Antibody variants against a YlxR domain-containing protein

The target is a YlxR domain-containing protein from Actinomycetes, and the binder is an antibody Fv with a heavy and a light chain.

Target sequence: MTDLPSDGRSPRSHAGRRTCVGCRRRGERSALLRVVAVADEARPGTSRVVPDLRKRLPGRGAWLHPDADCLDKAVARRAFGRALRTADQLDLDEVVATVEALQGENSKDAEATVVAADRRKRVQR

Starting design: VH: QVQLVQSGAEVKKPGASVKVSCKASGYTLTKSNMHWVRQAPGQGLEWMGRILVRLNDSKYAPRLQDRVTMTRDTSTSTVYMELSSLRSEDTAVYYCARLPLYVNDNEGTLDYWGQGTTVTVSS VL: DVVMTQSPLSLPVTLGQPASISCKSSQSLLSLYGDNDLNWFQQRPGQSPRRLIYKVSNRASGVPDRFSGSGSGTDFTLKISRVEAEDVGVYYCMQDLEYPWTFGQGTRLEIK

A model of the two together, with the target as the first chain:
Amino acid sequence: MTDLPSDGRSPRSHAGRRTCVGCRRRGERSALLRVVAVADEARPGTSRVVPDLRKRLPGRGAWLHPDADCLDKAVARRAFGRALRTADQLDLDEVVATVEALQGENSKDAEATVVAADRRKRVQR
Amino acid sequence: QVQLVQSGAEVKKPGASVKVSCKASGYTLTKSNMHWVRQAPGQGLEWMGRILVRLNDSKYAPRLQDRVTMTRDTSTSTVYMELSSLRSEDTAVYYCARLPLYVNDNEGTLDYWGQGTTVTVSS
Amino acid sequence: DVVMTQSPLSLPVTLGQPASISCKSSQSLLSLYGDNDLNWFQQRPGQSPRRLIYKVSNRASGVPDRFSGSGSGTDFTLKISRVEAEDVGVYYCMQDLEYPWTFGQGTRLEIK
């Protein structure tokens, strides 16, 4: 059986992948932080950029690798306003706090993974 | 009003280290990223790196990566830049400069600069 | 690294006359978001740099409207429509498209 030459495109589905607004590379939805803009009623012309950890909030979302590099790139390049299609001034406090927490949890998760792997060796997985 | 006040001038010998401080007032330090830029005598500006203050995460210019460390102390609203293994070519004025996290597309880039810290490296 | 090249490096100007400074980058500064990541700073004698223009043409708060910026891709220009005595200093372009951020060599503006 002779395979036809590849056209250079993978037949794989991209249904679960999104583009990070920081680095502009694609990643799995499960590895990306979704954020949405929510108008700030107290400050007209300002929106809060809110983390959507459960990926259920209505509206247009932007996606970000929850790490320092991608957050830095998104801020420096003003990517949130364009990705969220808003000209509002954007309050990023909640996004920055969430990335901080997830980086700390990632360190704990990495350490916990090492500990769990070590325990499995002792217990004969 | 935003203010960035740096530590005073330093004279160092080759091989030593220097640690420059940058104290922020008039805003919450963690709502910014802090960049460091230096200027050798009679020369232009050189970007050294930045610290994402809230995350305590740093990125350095490749030329300096092995010798520069940026840290912060949020309780004193201060960031630090330390340069080790000093050489005569490190003689420069060192600036901290703020990148705020609350800007729309129309207010980006380094908006406030410290007064500069002169570091002289001589034998 | 993105190399930023300014010309002229020295710019004597008669008071009240226009001035123009060129900045060229070794690669396009057009970001994935459609902006050009080119900024201008002013450094007066004995002072820290001061933000002048960001994203090519946007004047920072407090910058007089006699300052304007233009350009795209690799070619950018800062113009001063009518030079005043307080405009003496060194002007730097800077790219913030990618790390390391890089500056032009500087253009020294003097009143002749």

The site has an acidic side, with target D69, D72, D93 and E100 surrounding the nonpolar helix residues A68, L71, V75 and V96. Its other side is basic, with target R24, R77, R78 and R82. Binder residues are labelled heavy or light, and numbering runs sequentially along each chain, following no antibody scheme. All structures and binding effects here come from computation, not experiment. Each mutant is built on and compared with the incumbent, the best design so far, which is initially the starting design.

What does heavy L52->V + heavy L55->I do? Both CDR-H2 leucines touch target A68, the first also reaching D72 and the second V99 and E100.

Result: Predicted binding is weaker, and the incumbent stays. The mutant cannot be placed reliably on the target, so no contacts explain the loss.

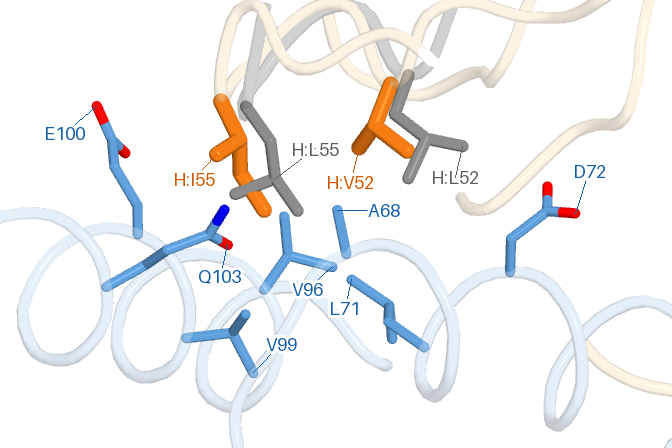
Heavy L52->V + heavy L55->I near target A68, D72, V99 and E100, with old side chains gray, new ones orange and target residues blue. Throughout, dashed lines are the polar contacts of just the one model drawn; some don't hold up in repeat predictions, and the text doesn't count them.

What about heavy L52->F alone? The leucine lies against target A68 and D72.

Result: Predicted binding is far stronger, and this mutant becomes the incumbent. The ring meets target L71 and D72, while the backbones of heavy L55 and P100 gain hydrogen bonds to target Q103 and R78, respectively. The larger side chain probably fills the space beside the helix better.

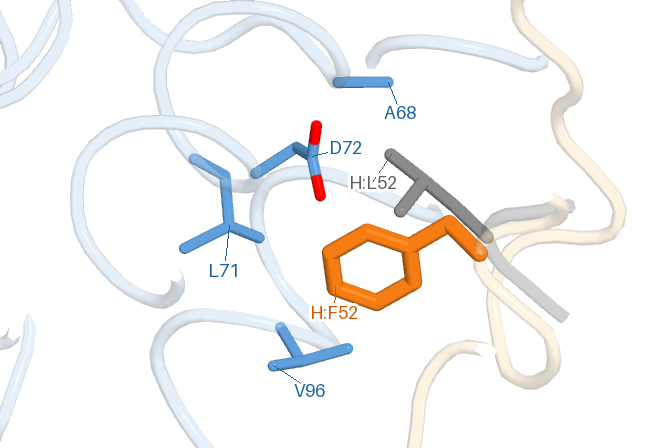
Heavy L52->F beside target A68, L71, D72 and V96.

How does heavy F52->L + heavy Y102->F fare? The phenylalanine rests on target L71 and D72, and the CDR-H3 tyrosine on target L92.

Result: The mutant is predicted to bind far worse and is dropped. Heavy L52 returns to target A68 and D72, heavy F102 only grazes target L90 and D91, and the heavy P100 hydrogen bond disappears. Undoing the previous edit likely explains much of the loss.

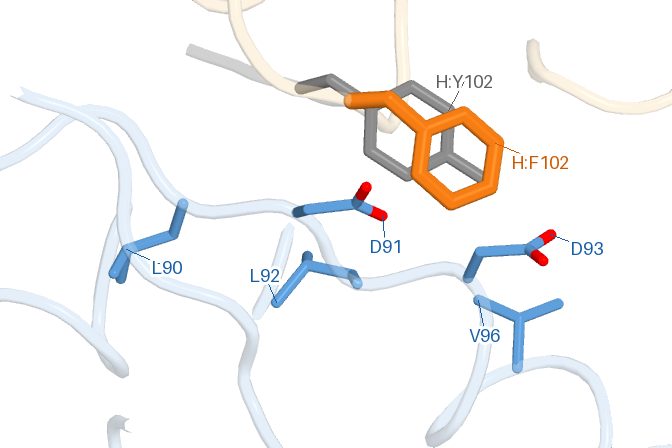
Heavy Y102->F near target L90, D91 and L92.

What follows from heavy V103->Q + light Y33->F? The valine contacts target R78, and the CDR-L1 tyrosine contacts target A79, R82 and A83.

Result: The pair is predicted to be tolerated without gain, so the incumbent stands. Heavy Q103 touches target R78 and L90. Light F33 stays against target A79 and R82, its backbone hydrogen-bonding to the latter. These contacts may offset the loss elsewhere of a salt bridge to target D93 and hydrogen bonds to R78.

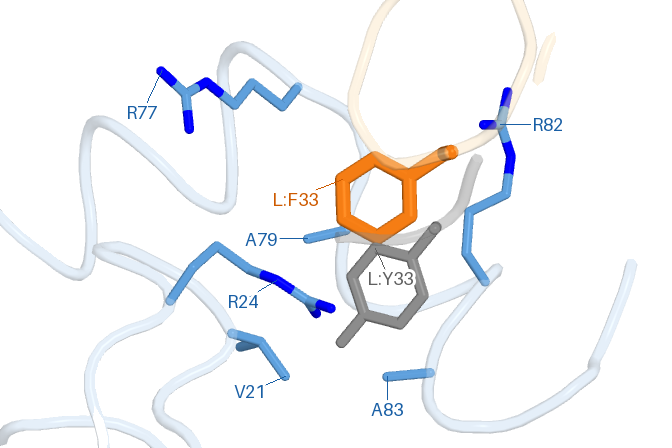
Light Y33->F among target R24, A79, R82 and A83.

What happens with heavy D105->Q + light L32->P? The CDR-H3 aspartate touches target R78 and forms a salt bridge with R82, while the CDR-L1 leucine leans on target R24.

Result: The edits are predicted to boost binding, and both carry forward. Heavy Q105 hydrogen-bonds to the backbone of target R82 and T86, and light P32 keeps the contact with target R24. Target D93 switches its salt bridge from heavy R54 to heavy K31, and heavy L55 loses its hydrogen bond. Proline may steady the light loop, but neither edit can be credited alone.

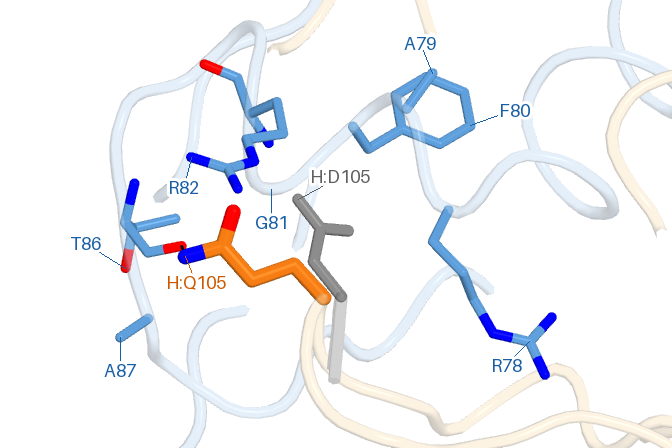
Heavy D105->Q near target R78, R82 and T86.

How does heavy Q105->Y compare? It replaces the glutamine that bonds to the backbone of target R82 and T86.

Result: Predicted binding is about the same, and glutamine stays. The tyrosine lies along target R82 and hydrogen-bonds to it, suggesting that the glutamine's particular bonds are dispensable.

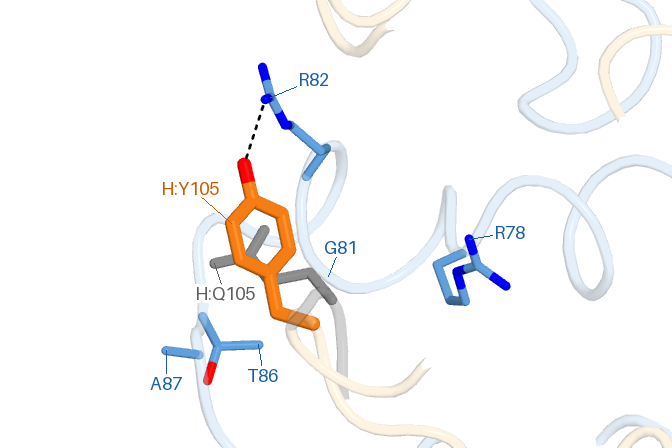
Heavy Q105->Y beside target R78, R82 and T86.

What is the effect of heavy Y102->R + light Y33->K? The heavy tyrosine hydrogen-bonds to target R43 and D91 and, through its backbone, to Q89. The light tyrosine nestles against target R24, A79 and R82, hydrogen-bonding to both arginines.

Result: The pair is predicted to be damaging and is set aside. Heavy R102 merely brushes target L90, and light K33 keeps only its backbone bond to target R82. Lost ring packing and added positive charge near arginines are plausible causes, though each edit's share is unknown.

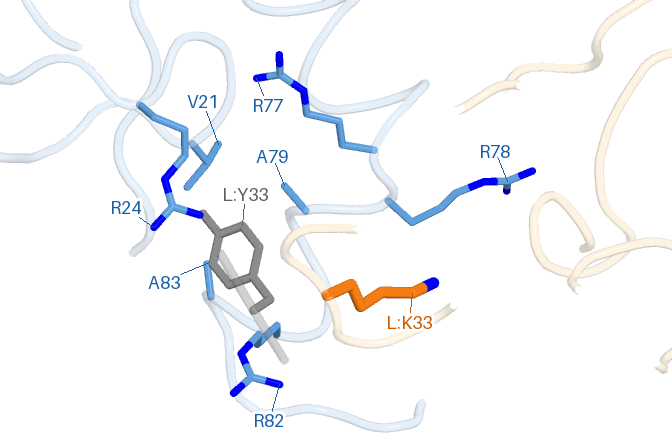
Light Y33->K among target R24, R77, A79 and R82.

Where does heavy N33->I + heavy L99->F lead? The CDR-H1 asparagine hardly reaches target D72 and V75, and the CDR-H3 leucine sits on target A76.

Result: This mutant is predicted to bind better and takes over as incumbent. Heavy F99 covers target V75 and A76, while heavy I33 just skims target D72. Light Y33, D35 and K55 gain contacts with target R77, R78 and A76, respectively, though heavy R50 and G108 give up contacts. Broader nonpolar coverage of the helix may be what the pair contributes.

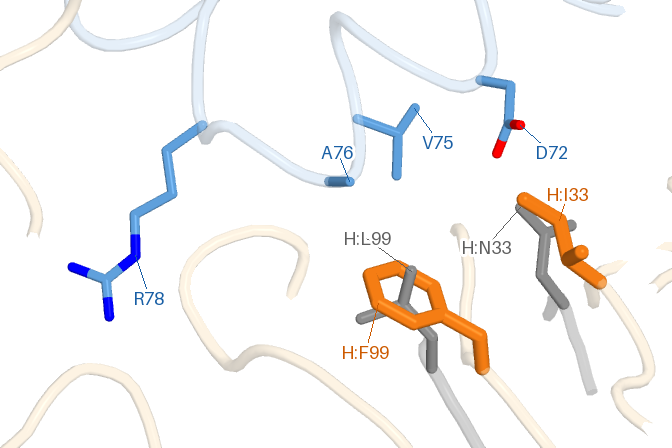
Heavy N33->I + heavy L99->F near target D72, V75 and A76.

What would you expect of light S31->N + light Y99->K? The CDR-L1 serine has no lasting target contact, and the CDR-L3 tyrosine touches and hydrogen-bonds to target D72.

Result: Predicted binding is stronger, and both edits join the incumbent. Light N31 meets target R77, and light K99 forms a salt bridge with target D72. Heavy I33 and R50 also settle against target D72, and heavy F52 against target A68. Lysine plausibly suits this acidic patch, although its effect is not isolated.

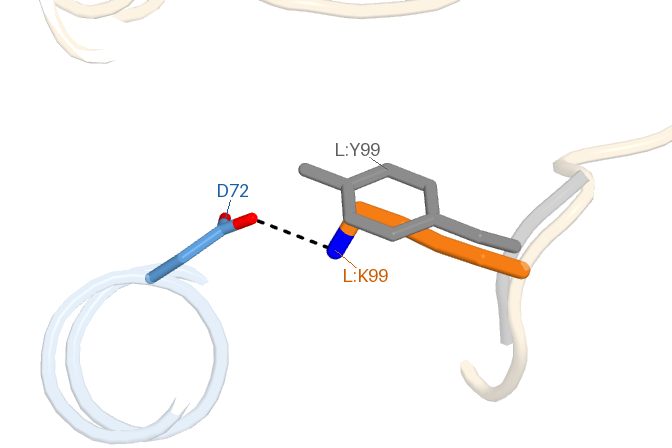
Light Y99->K beside target D72.

What does heavy D57->S do? This CDR-H2 aspartate touches target A68 and sits close to the like charge of target D69.

Result: Predicted binding hardly changes, and the incumbent holds. Serine makes only faint contact with target A68 and Q103, and heavy K31 loses its packing against target D93. Any relief from repulsion may be cancelled by lost contact.

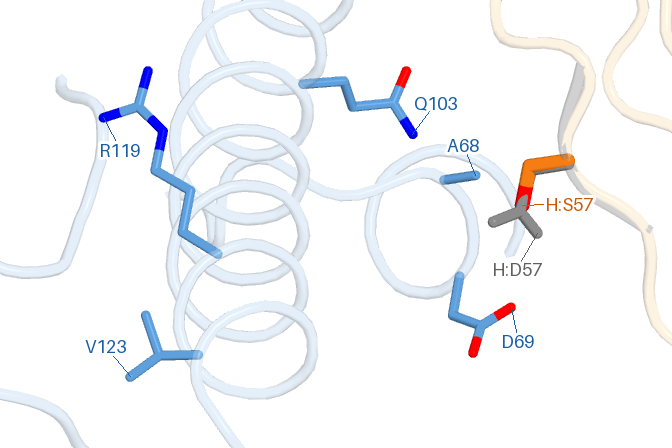
Heavy D57->S near target A68, D69 and Q103.

How does light D35->F fare? The CDR-L1 aspartate forms salt bridges with target R78 and R82.

Result: The mutant is predicted to bind about as well, and aspartate stays. The ring lies against both arginines. Light N31 and E98 gain polar contacts with target R77, and light Y54 meets target R78. The new contacts seem to compensate for the salt bridges.

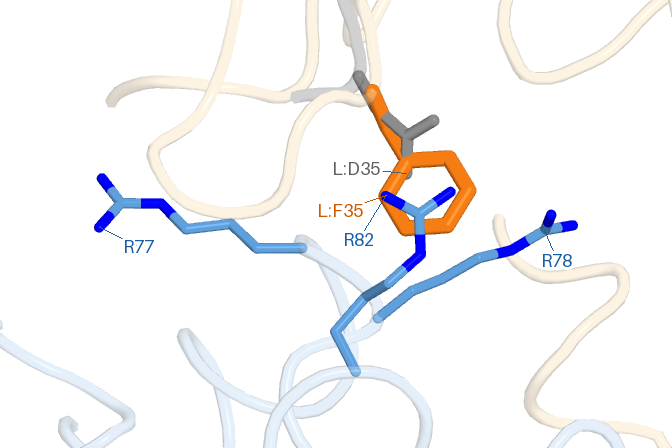
Light D35->F among target R77, R78 and R82.

What about heavy S58->F + heavy Y102->T? The CDR-H2 serine makes no consistent target contact, while the tyrosine now hydrogen-bonds to target R43 and touches Q89.

Result: The pair is predicted to be neutral and is not kept. Heavy F58 also finds no steady partner, and heavy T102 scarcely reaches target L90. The tyrosine's contacts apparently matter little, which hints that light Y33->K drove the earlier paired loss.

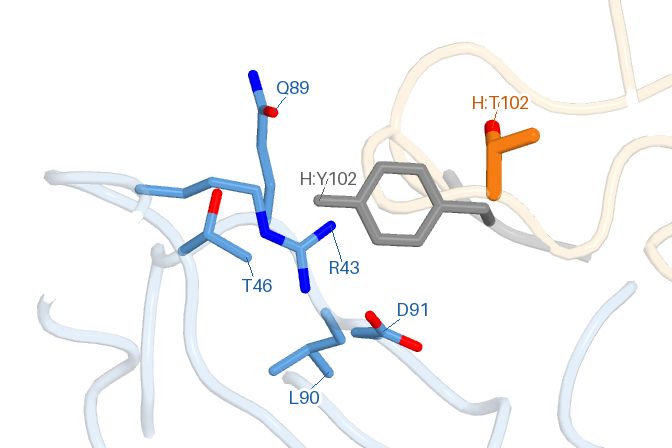
Heavy Y102->T near target R43, Q89 and L90.

What comes of heavy Q105->I + light Y54->W? The glutamine now only grazes target A87 and D88, as the framework tyrosine does target R78.

Result: Predicted binding is essentially level, leaving the incumbent in place. Light W54 rests on target R78, while heavy I105 holds no stable contact. Neither change appears to count for much, unless they cancel.

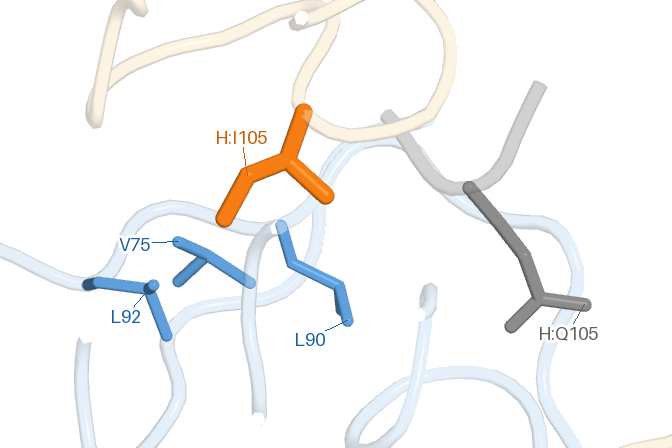
Heavy Q105->I near target V75, L90 and L92, with the old binder overlaid on the new pose.

How does heavy K59->R + heavy Q105->I compare? The CDR-H2 lysine forms a salt bridge with target D69, and the glutamine brushes target A87 and D88.

Result: The edits are predicted to be tolerated but bring no gain, and neither is kept. Heavy R59 preserves the bridge and presses against target D69, while heavy I105 again lacks a steady partner. Either positive side chain probably serves at heavy 59.

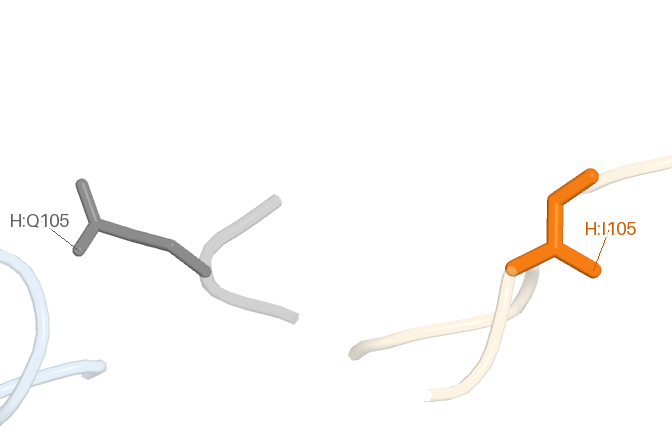
Heavy Q105->I with the old binder overlaid on the new pose and no target residue near enough to draw.

The best design overall carries heavy N33->I + heavy L52->F + heavy L99->F + heavy D105->Q + light S31->N + light L32->P + light Y99->K. It is predicted to bind far better than the start, and its interface is modelled with confidence.

Final design: VH: QVQLVQSGAEVKKPGASVKVSCKASGYTLTKSIMHWVRQAPGQGLEWMGRIFVRLNDSKYAPRLQDRVTMTRDTSTSTVYMELSSLRSEDTAVYYCARFPLYVNQNEGTLDYWGQGTTVTVSS VL: DVVMTQSPLSLPVTLGQPASISCKSSQSLLNPYGDNDLNWFQQRPGQSPRRLIYKVSNRASGVPDRFSGSGSGTDFTLKISRVEAEDVGVYYCMQDLEKPWTFGQGTRLEIK

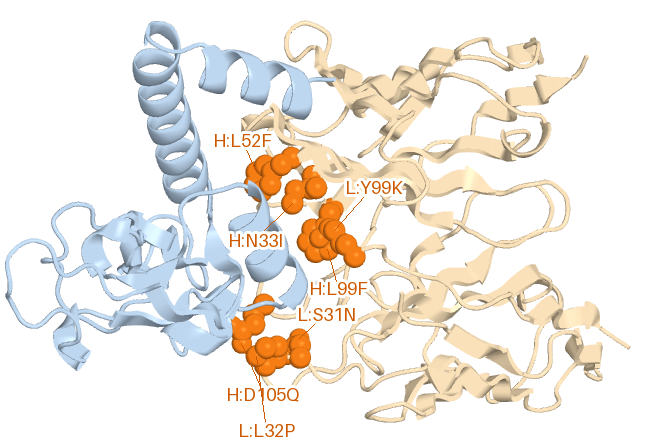
The whole final complex, with the target pale blue, the binder pale orange and side chains that differ from the start as orange spheres.

What, then, does this target want? The predictions most clearly favor phenylalanine at heavy 52, against target A68, L71, D72 and V96. Heavy L55, F99 and L101 extend the nonpolar cover over the helices. Around them, positive side chains meet the acids: heavy R50, heavy K59 and light K99 at target D69 and D72, heavy K31 at target D93, and heavy R54 at target E100.

On the basic side, the predictions favor an aromatic ring at light 33, with light N31 and P32 against target R77 and R24, while light 35 accepts aspartate or phenylalanine. Apart from heavy F52, every retained edit is supported only as part of a pair. Heavy 57, 58 and 105 appear permissive. The changes to avoid are smaller aliphatic side chains at heavy 52 and the joint replacement of the heavy 102 and light 33 tyrosines with positive residues near the target's arginines.